A minibinder against Stage V sporulation protein S

The starting design is a 66-residue minibinder that lays four strands and a helix against Stage V sporulation protein S from Paenibacillus. The target sequence used here may be a single domain of that protein.

Target: MITICRISTHSNPVDAAQRIANVIRKCGVIELQAVGDNAISKAVKAVAIAQKSIVHNVDMVCTPSFMVADSKGDKVAGMKIVVENR

Starting design: MATKLEQFTLLGITLAFYVVPKRDEDGEPYSLLDIYEVIDGEDFPIIRITLTKEQGELLIAVFARD

Co-folded model of the target and the binder:
């Protein structure tokens, strides 16, 4: 079972980074999900902040997958990132 | 050739994000997402993610609208 963390346009990247780091320390893996341009940029920022400022002596490995989602007739970019402790 | 997506400072840490076009050994294009910490004007790599060419183009568009 993998912990899923949804990133939204209203998410704070620093808070998301803390959540990423907490789950990595506890479980070794987290899946981020972001839909929409703003959310995608925040998810990428959160991963970078987590790696640099929170997780020491541990390299995180990131496996992204990108998709197009429908939102009420509009096509919206989406992204999933699996982040693992290696 | 690299496209700078964004540079920002948060909590005393300066991060810079780039999409770098590349070609594999068969000549097919792909992209890298390179993330650096910037210290005293120098870039120090922290994350490199391999992307398809199309994924790189998507990230460029995403950051332009953000």
């Amino acid at each position: 079972m993998i912990t899923i963390c949804r990133i939204s346009t209203h998410s704070n990247p620093v808070d998301a980074a803390q959540r990423i780091a907490n789950v990595i320390r506890k479980c070794g893996v987290i899946e981020l999900q972001a839909v929409g341009d703003n959310a995608i940029s925040k998810a990428v920022k959160a991963v970078a902040i987590a790696q640099k400022s929170i997780v020491h002596n541990v390299d995180m490995v990131c496996t992204p997958s990108f998709m197009v989602a429908d939102s009420k007739g509009d096509k919206v970019a989406g992204m999933k990132i699996v982040v693992e402790n290696r | 050739m690299a496209t700078k997506l964004e540079q920002f400072t948060l909590l005393g840490i300066t991060l810079a994000f780039y999409v770098v076009p590349k070609r594999d050994e068969d000549g097919e294009p792909y992209s890298l997402l390179d993330i650096y910490e910037v210290i005293d004007g120098e870039d120090f790599p922290i994350i490199r993610i391999t992307l398809t060419k199309e994924q790189g183009e998507l990230l460029i568009a995403v950051f332009a609208r953000d």

The binder's strands lie mostly along the target helix that carries Val44, Lys45, Ala48 and Lys52. The binder's helix meets the early part of that same helix, around Asp37, Ile40 and Ser41, and extends over the target's sheet at Phe66. However plausible they look, all the structures and binding effects described here are computed, and none has been measured.

1. Asp66Gln changes the binder's last residue, which hydrogen bonds to target Asn38 and Ser41. The mutation is predicted to boost binding greatly and enters the parent sequence, the best design so far, on which each new trial is built. Gln66 keeps only the bond to Ser41. Elsewhere, binder Phe63 gains contact with target Val44 and binder Arg65 settles against target Asp37, while binder Leu58 leaves target Ala77. Removing a negative charge near the target's Asp37 may be what helps.

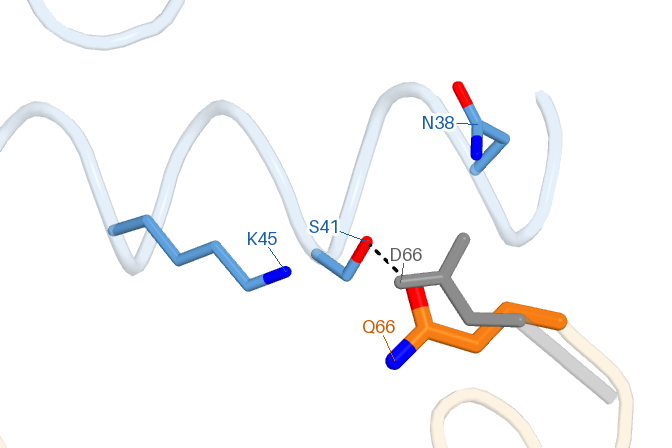
Asp66Gln, with the old side chain in gray, the new one in orange, and target Asn38, Ser41 and Lys45 in blue. Only one of the repeated predictions is pictured each time, with dashes for its possible hydrogen bonds; the text goes by what most predictions agree on, which may be fewer bonds.

2. Leu59Tyr replaces a leucine of the binder's helix that rests on target Phe66. The calculation strongly disfavors it and finds no reliable placement for the binder. A rigid ring with a polar tip is perhaps too much for the space the leucine occupies.

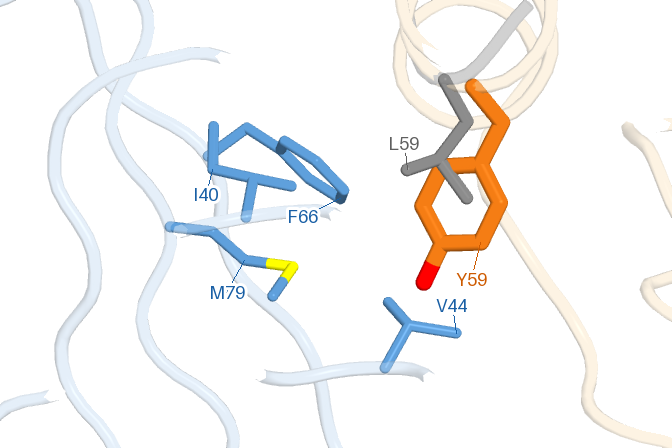
Leu59Tyr with target Ile40, Val44, Phe66 and Met79.

3. Glu6Phe puts an aromatic ring on the binder's first strand, where the glutamate forms a salt bridge with target Lys45. Predicted binding is sharply diminished, and the arrangement of the complex becomes uncertain. The likely cost is the charge pairing, which phenylalanine cannot supply.

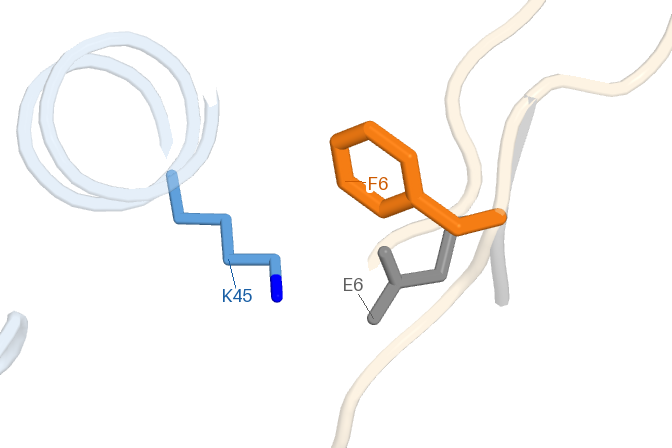
Glu6Phe beside target Lys45.

4. Phe63Ser shrinks a residue of the binder's helix that lies against target Ser41 and Val44. It is heavily disfavored, leaving no dependable model of the contacts. Serine presumably cannot cover the patch of target helix that the ring buries.

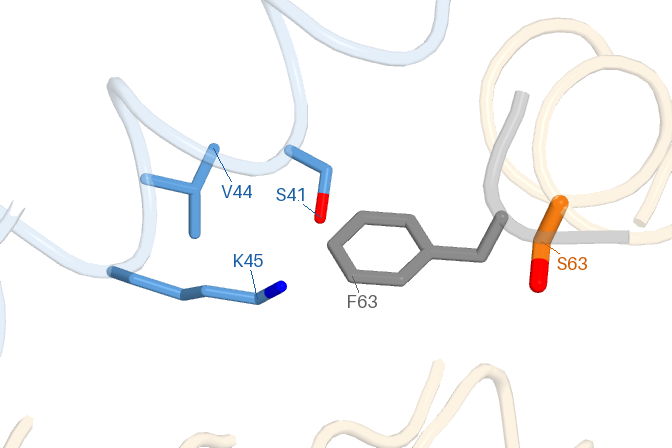
Phe63Ser with target Ser41, Val44 and Lys45.

5. Ile47Lys introduces a charge on the binder's fourth strand, where the isoleucine touches target Val47 and Gln51. This is predicted to diminish binding greatly. The lysine stays against Gln51, forms a salt bridge with target Asp59 and hydrogen bonds to the backbone of target Met60, but it gives up Val47. Binder Ile46, Leu59 and Phe63 also lose their respective contacts with target Gln51, Phe66 and Val44. The new polar interactions apparently do not repay the lost packing.

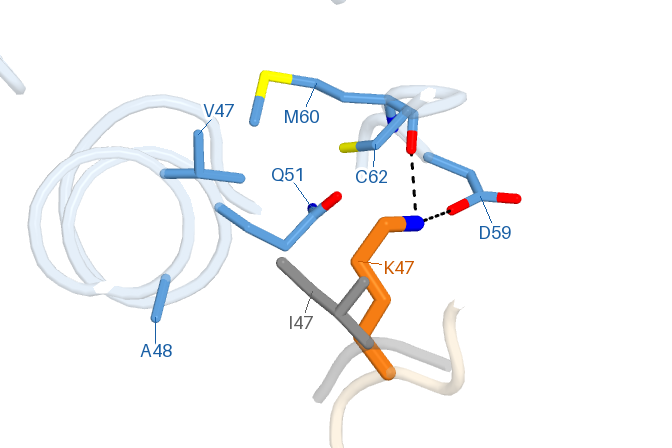
Ile47Lys among target Val47, Gln51, Asp59 and Met60.

6. Gln55Ile alters another helix residue of the binder that leans on target Phe66. The calculation disfavors it by a wide margin and cannot place the binder with confidence. There are no new contacts to explain this, though a beta-branched side chain may fit the site poorly or lack the glutamine's reach and polar end.

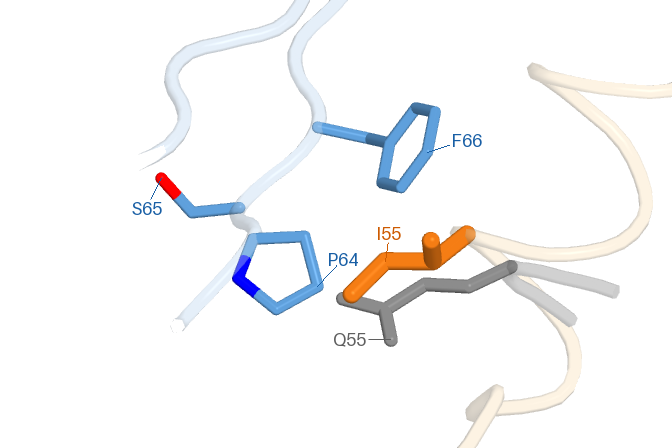
Gln55Ile next to target Pro64, Ser65 and Phe66.

7. Ile47Val trims a carbon from the binder side chain that meets target Val47 and Gln51. Predicted binding is diminished, plainly but less severely than with lysine. Valine still reaches Gln51 but falls short of target Val47, and binder Ile46 loses its own contact with Gln51. This suggests that length matters here even when the chemistry is conserved.

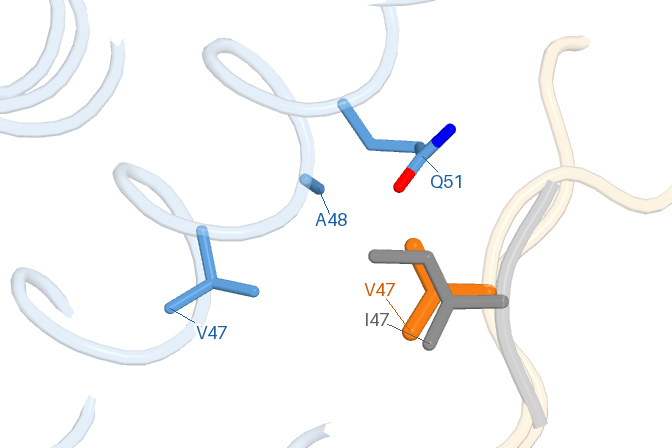
Ile47Val with target Val47, Ala48 and Gln51.

8. Phe63Asn substitutes an amide for the binder ring that covers target Ser41 and Val44. The calculation strongly disfavors the exchange, and no trustworthy bound structure emerges. Taken with the serine result, this points to a need for bulk, hydrophobicity or both at this position.

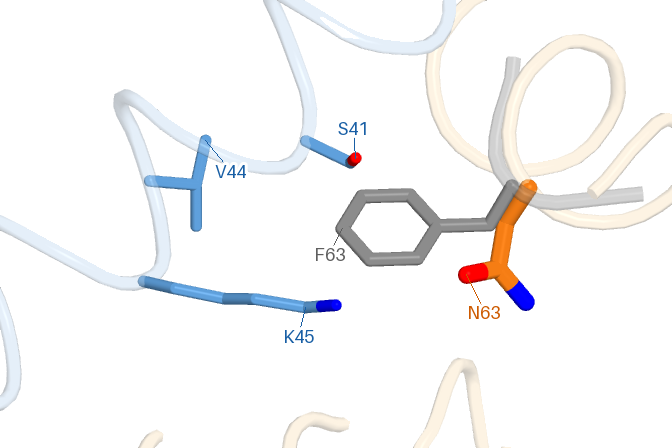
Phe63Asn with target Ser41, Val44 and Lys45.

9. Glu37Trp changes a glutamate on the binder's third strand that lies along target Lys52 and pairs with its charge. It is predicted to diminish binding steeply, and the binder's position is left unresolved. Tryptophan can stack against a lysine in principle, but here it seems no substitute for the salt bridge.

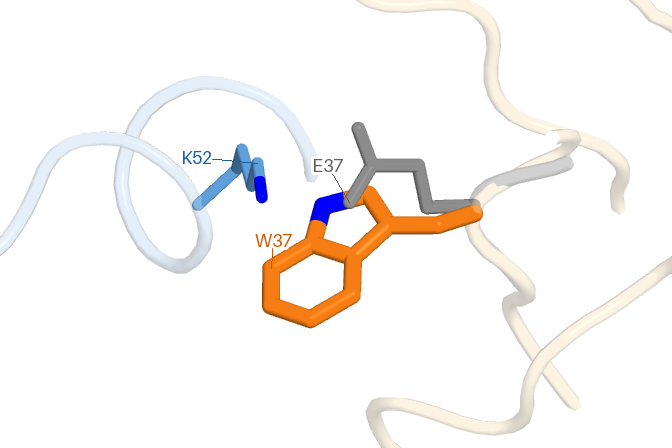
Glu37Trp beside target Lys52.

10. Ile47Ala leaves only a methyl group where the binder contacts target Val47 and Gln51. It is strongly disfavored by the calculation, and the alanine merely grazes Gln51. From isoleucine through valine to alanine, the predictions worsen as the side chain shortens, as one would expect if it has a space to fill.

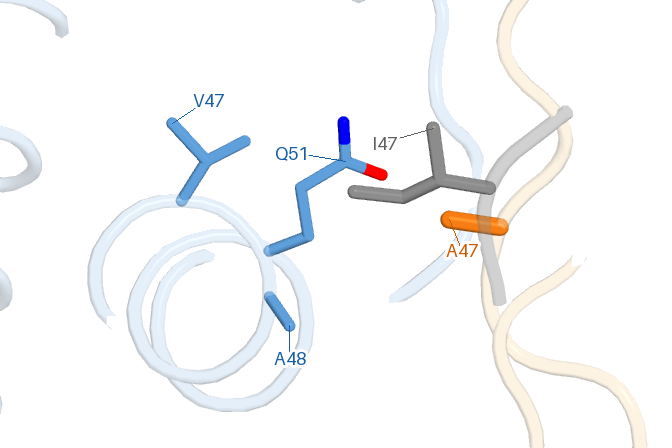
Ile47Ala with target Val47, Ala48 and Gln51.

11. Val62Lys places a long, charged side chain on the binder's helix, where valine nestles against target Asp37 and Ile40. Binding is predicted to be greatly diminished, with no convincing docked arrangement. Although the aspartate offers a possible partner, pressing a lysine against Ile40 probably costs more than that pairing could return.

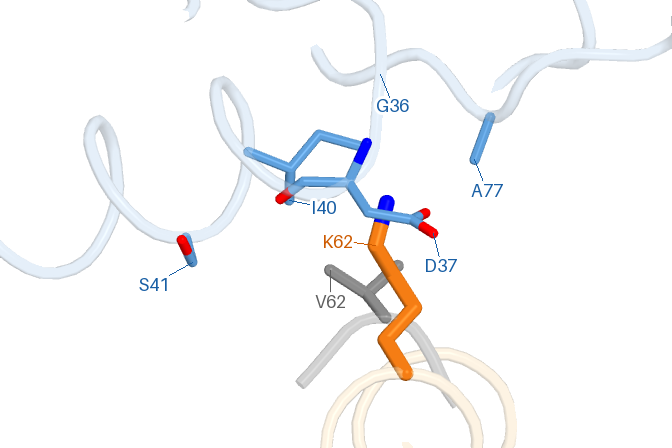
Val62Lys with target Gly36, Asp37, Ile40, Ser41 and Ala77.

12. Leu15Phe enlarges a residue on the binder's second strand that only brushes target Ala48 and Ile49. The calculation strongly favors it, and it joins Asp66Gln in the parent sequence. The ring sits against target Ala48, Ile49 and Lys52, probably filling room that the leucine leaves open over the small alanine. The interface adjusts elsewhere too: binder Ile47 trades target Val47 and Gln51 for Met60, and binder Gln55 picks up target Pro64.

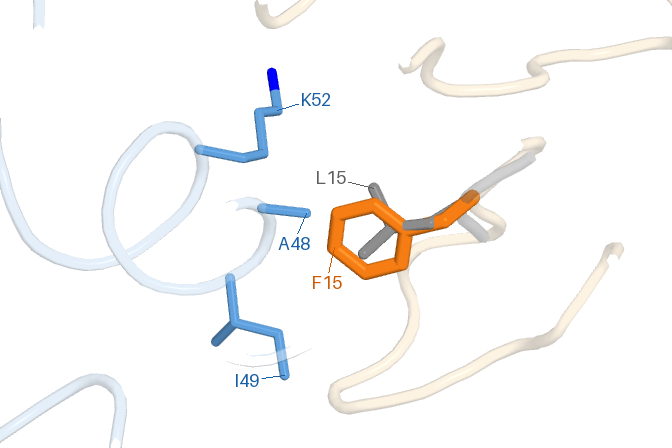
Leu15Phe with target Ala48, Ile49 and Lys52.

13. Glu37Lys reverses the charge of the binder residue that forms a salt bridge with target Lys52. Against the new parent, predicted binding is sharply diminished and the complex is poorly defined. Repulsion between the lysines may contribute, but the simplest reading of both this and the tryptophan trial is that the acid is needed.

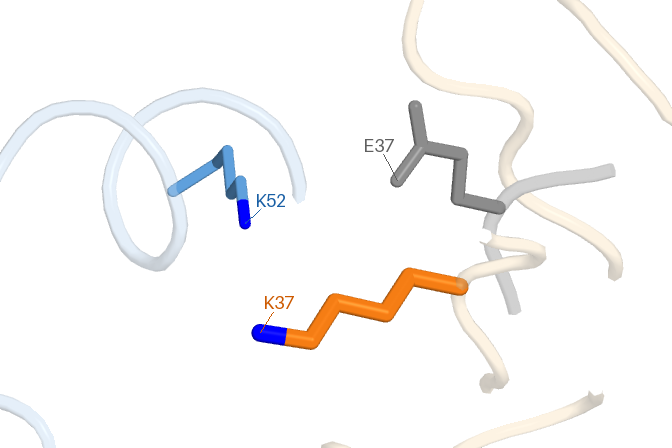
Glu37Lys beside target Lys52.

14. Ile49Asn makes a polar residue of the binder's fourth-strand isoleucine that rests on target Cys62 and Pro64. It is heavily disfavored, and the calculation settles on no credible binding mode. An amide facing these largely nonpolar side chains would probably shed water without gaining hydrogen bonds in return.

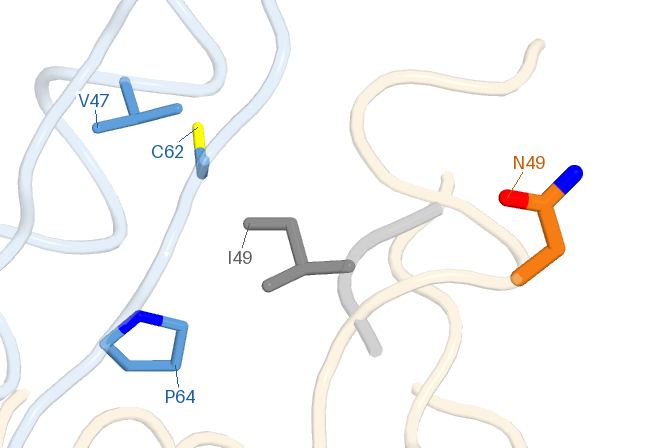
Binder Ile49Asn with target Val47, Cys62 and Pro64.

15. Val62Lys is tried on the parent that now carries Phe15, where the binder's valine still touches target Asp37 and Ile40. Once more it is predicted to diminish binding greatly, and the contacts cannot be read with confidence. The added packing on the second strand does not appear to make this site any more tolerant of lysine.

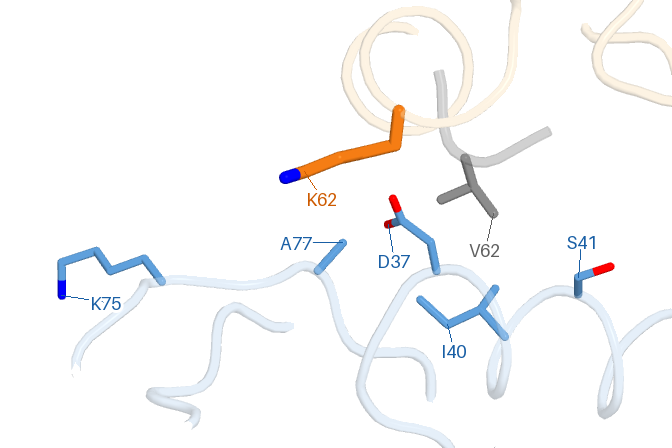
Val62Lys with target Asp37, Ile40, Ser41, Lys75 and Ala77.

16. Leu58Phe puts a ring on the binder's helix in place of a leucine that contacts target Phe66. It is predicted to boost binding, clearly though less than Leu15Phe, and is kept. The phenylalanine retains Phe66 and also reaches target Ile40, Ala77 and Met79. It likely helps by filling out the hydrophobic patch where the target's helix meets its sheet.

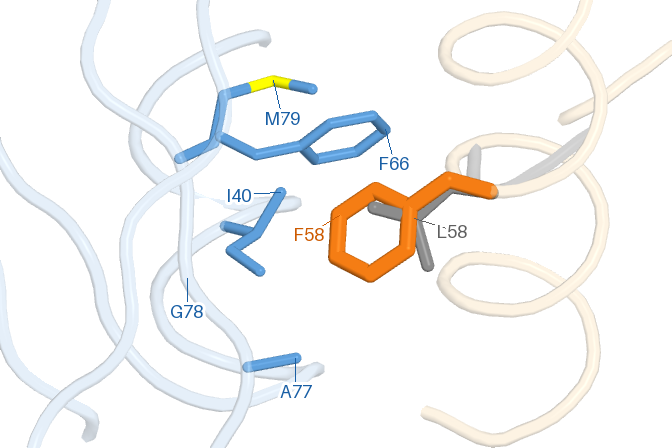
Leu58Phe among target Ile40, Phe66, Ala77 and Met79.

The best design of the series is Leu15Phe/Leu58Phe/Asp66Gln. The calculation favors it strongly over the starting design and models its interface with confidence.

Final design: MATKLEQFTLLGITFAFYVVPKRDEDGEPYSLLDIYEVIDGEDFPIIRITLTKEQGEFLIAVFARQ

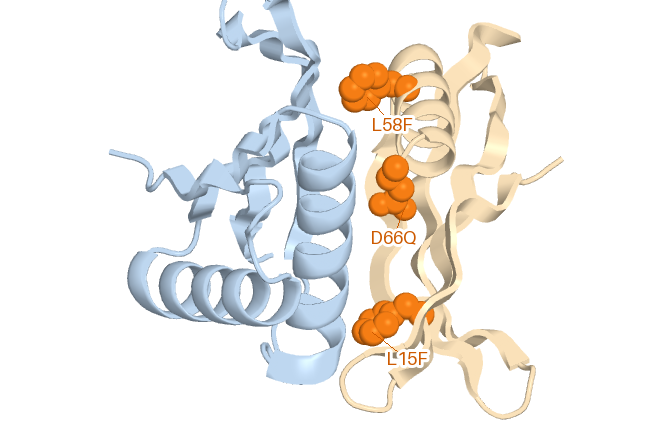
The whole final complex, with the target in pale blue, the binder in pale orange and the side chains that differ from the start as orange spheres.

Against this target, the predictions favor a well-filled hydrophobic interface with acidic partners for the lysines of the target helix. Phenylalanine suits binder position 15, over target Ala48, Ile49 and Lys52, and position 58, among target Ile40, Phe66, Ala77 and Met79. It is also preferred to small polar residues at binder position 63, against target Ser41. Binder Ile47, Ile49, Leu59 and Val62 supply aliphatic packing, and each is favored over every replacement tried.

Among the polar positions, the predictions favor glutamates at binder positions 6 and 37, facing target Lys45 and Lys52. Glutamine is preferred to aspartate at binder position 66, beside target Ser41, and to isoleucine at position 55, where in the final model it hydrogen bonds to the backbone of target Pro64.

The changes to avoid, on these predictions, are breaking either glutamate's salt bridge, shortening binder Ile47, and putting lysine or a small polar residue into the packed positions. Added bulk is favored only in particular places: rings help at binder positions 15 and 58, where the leucines seem to leave room, but tyrosine is disfavored as close by as position 59.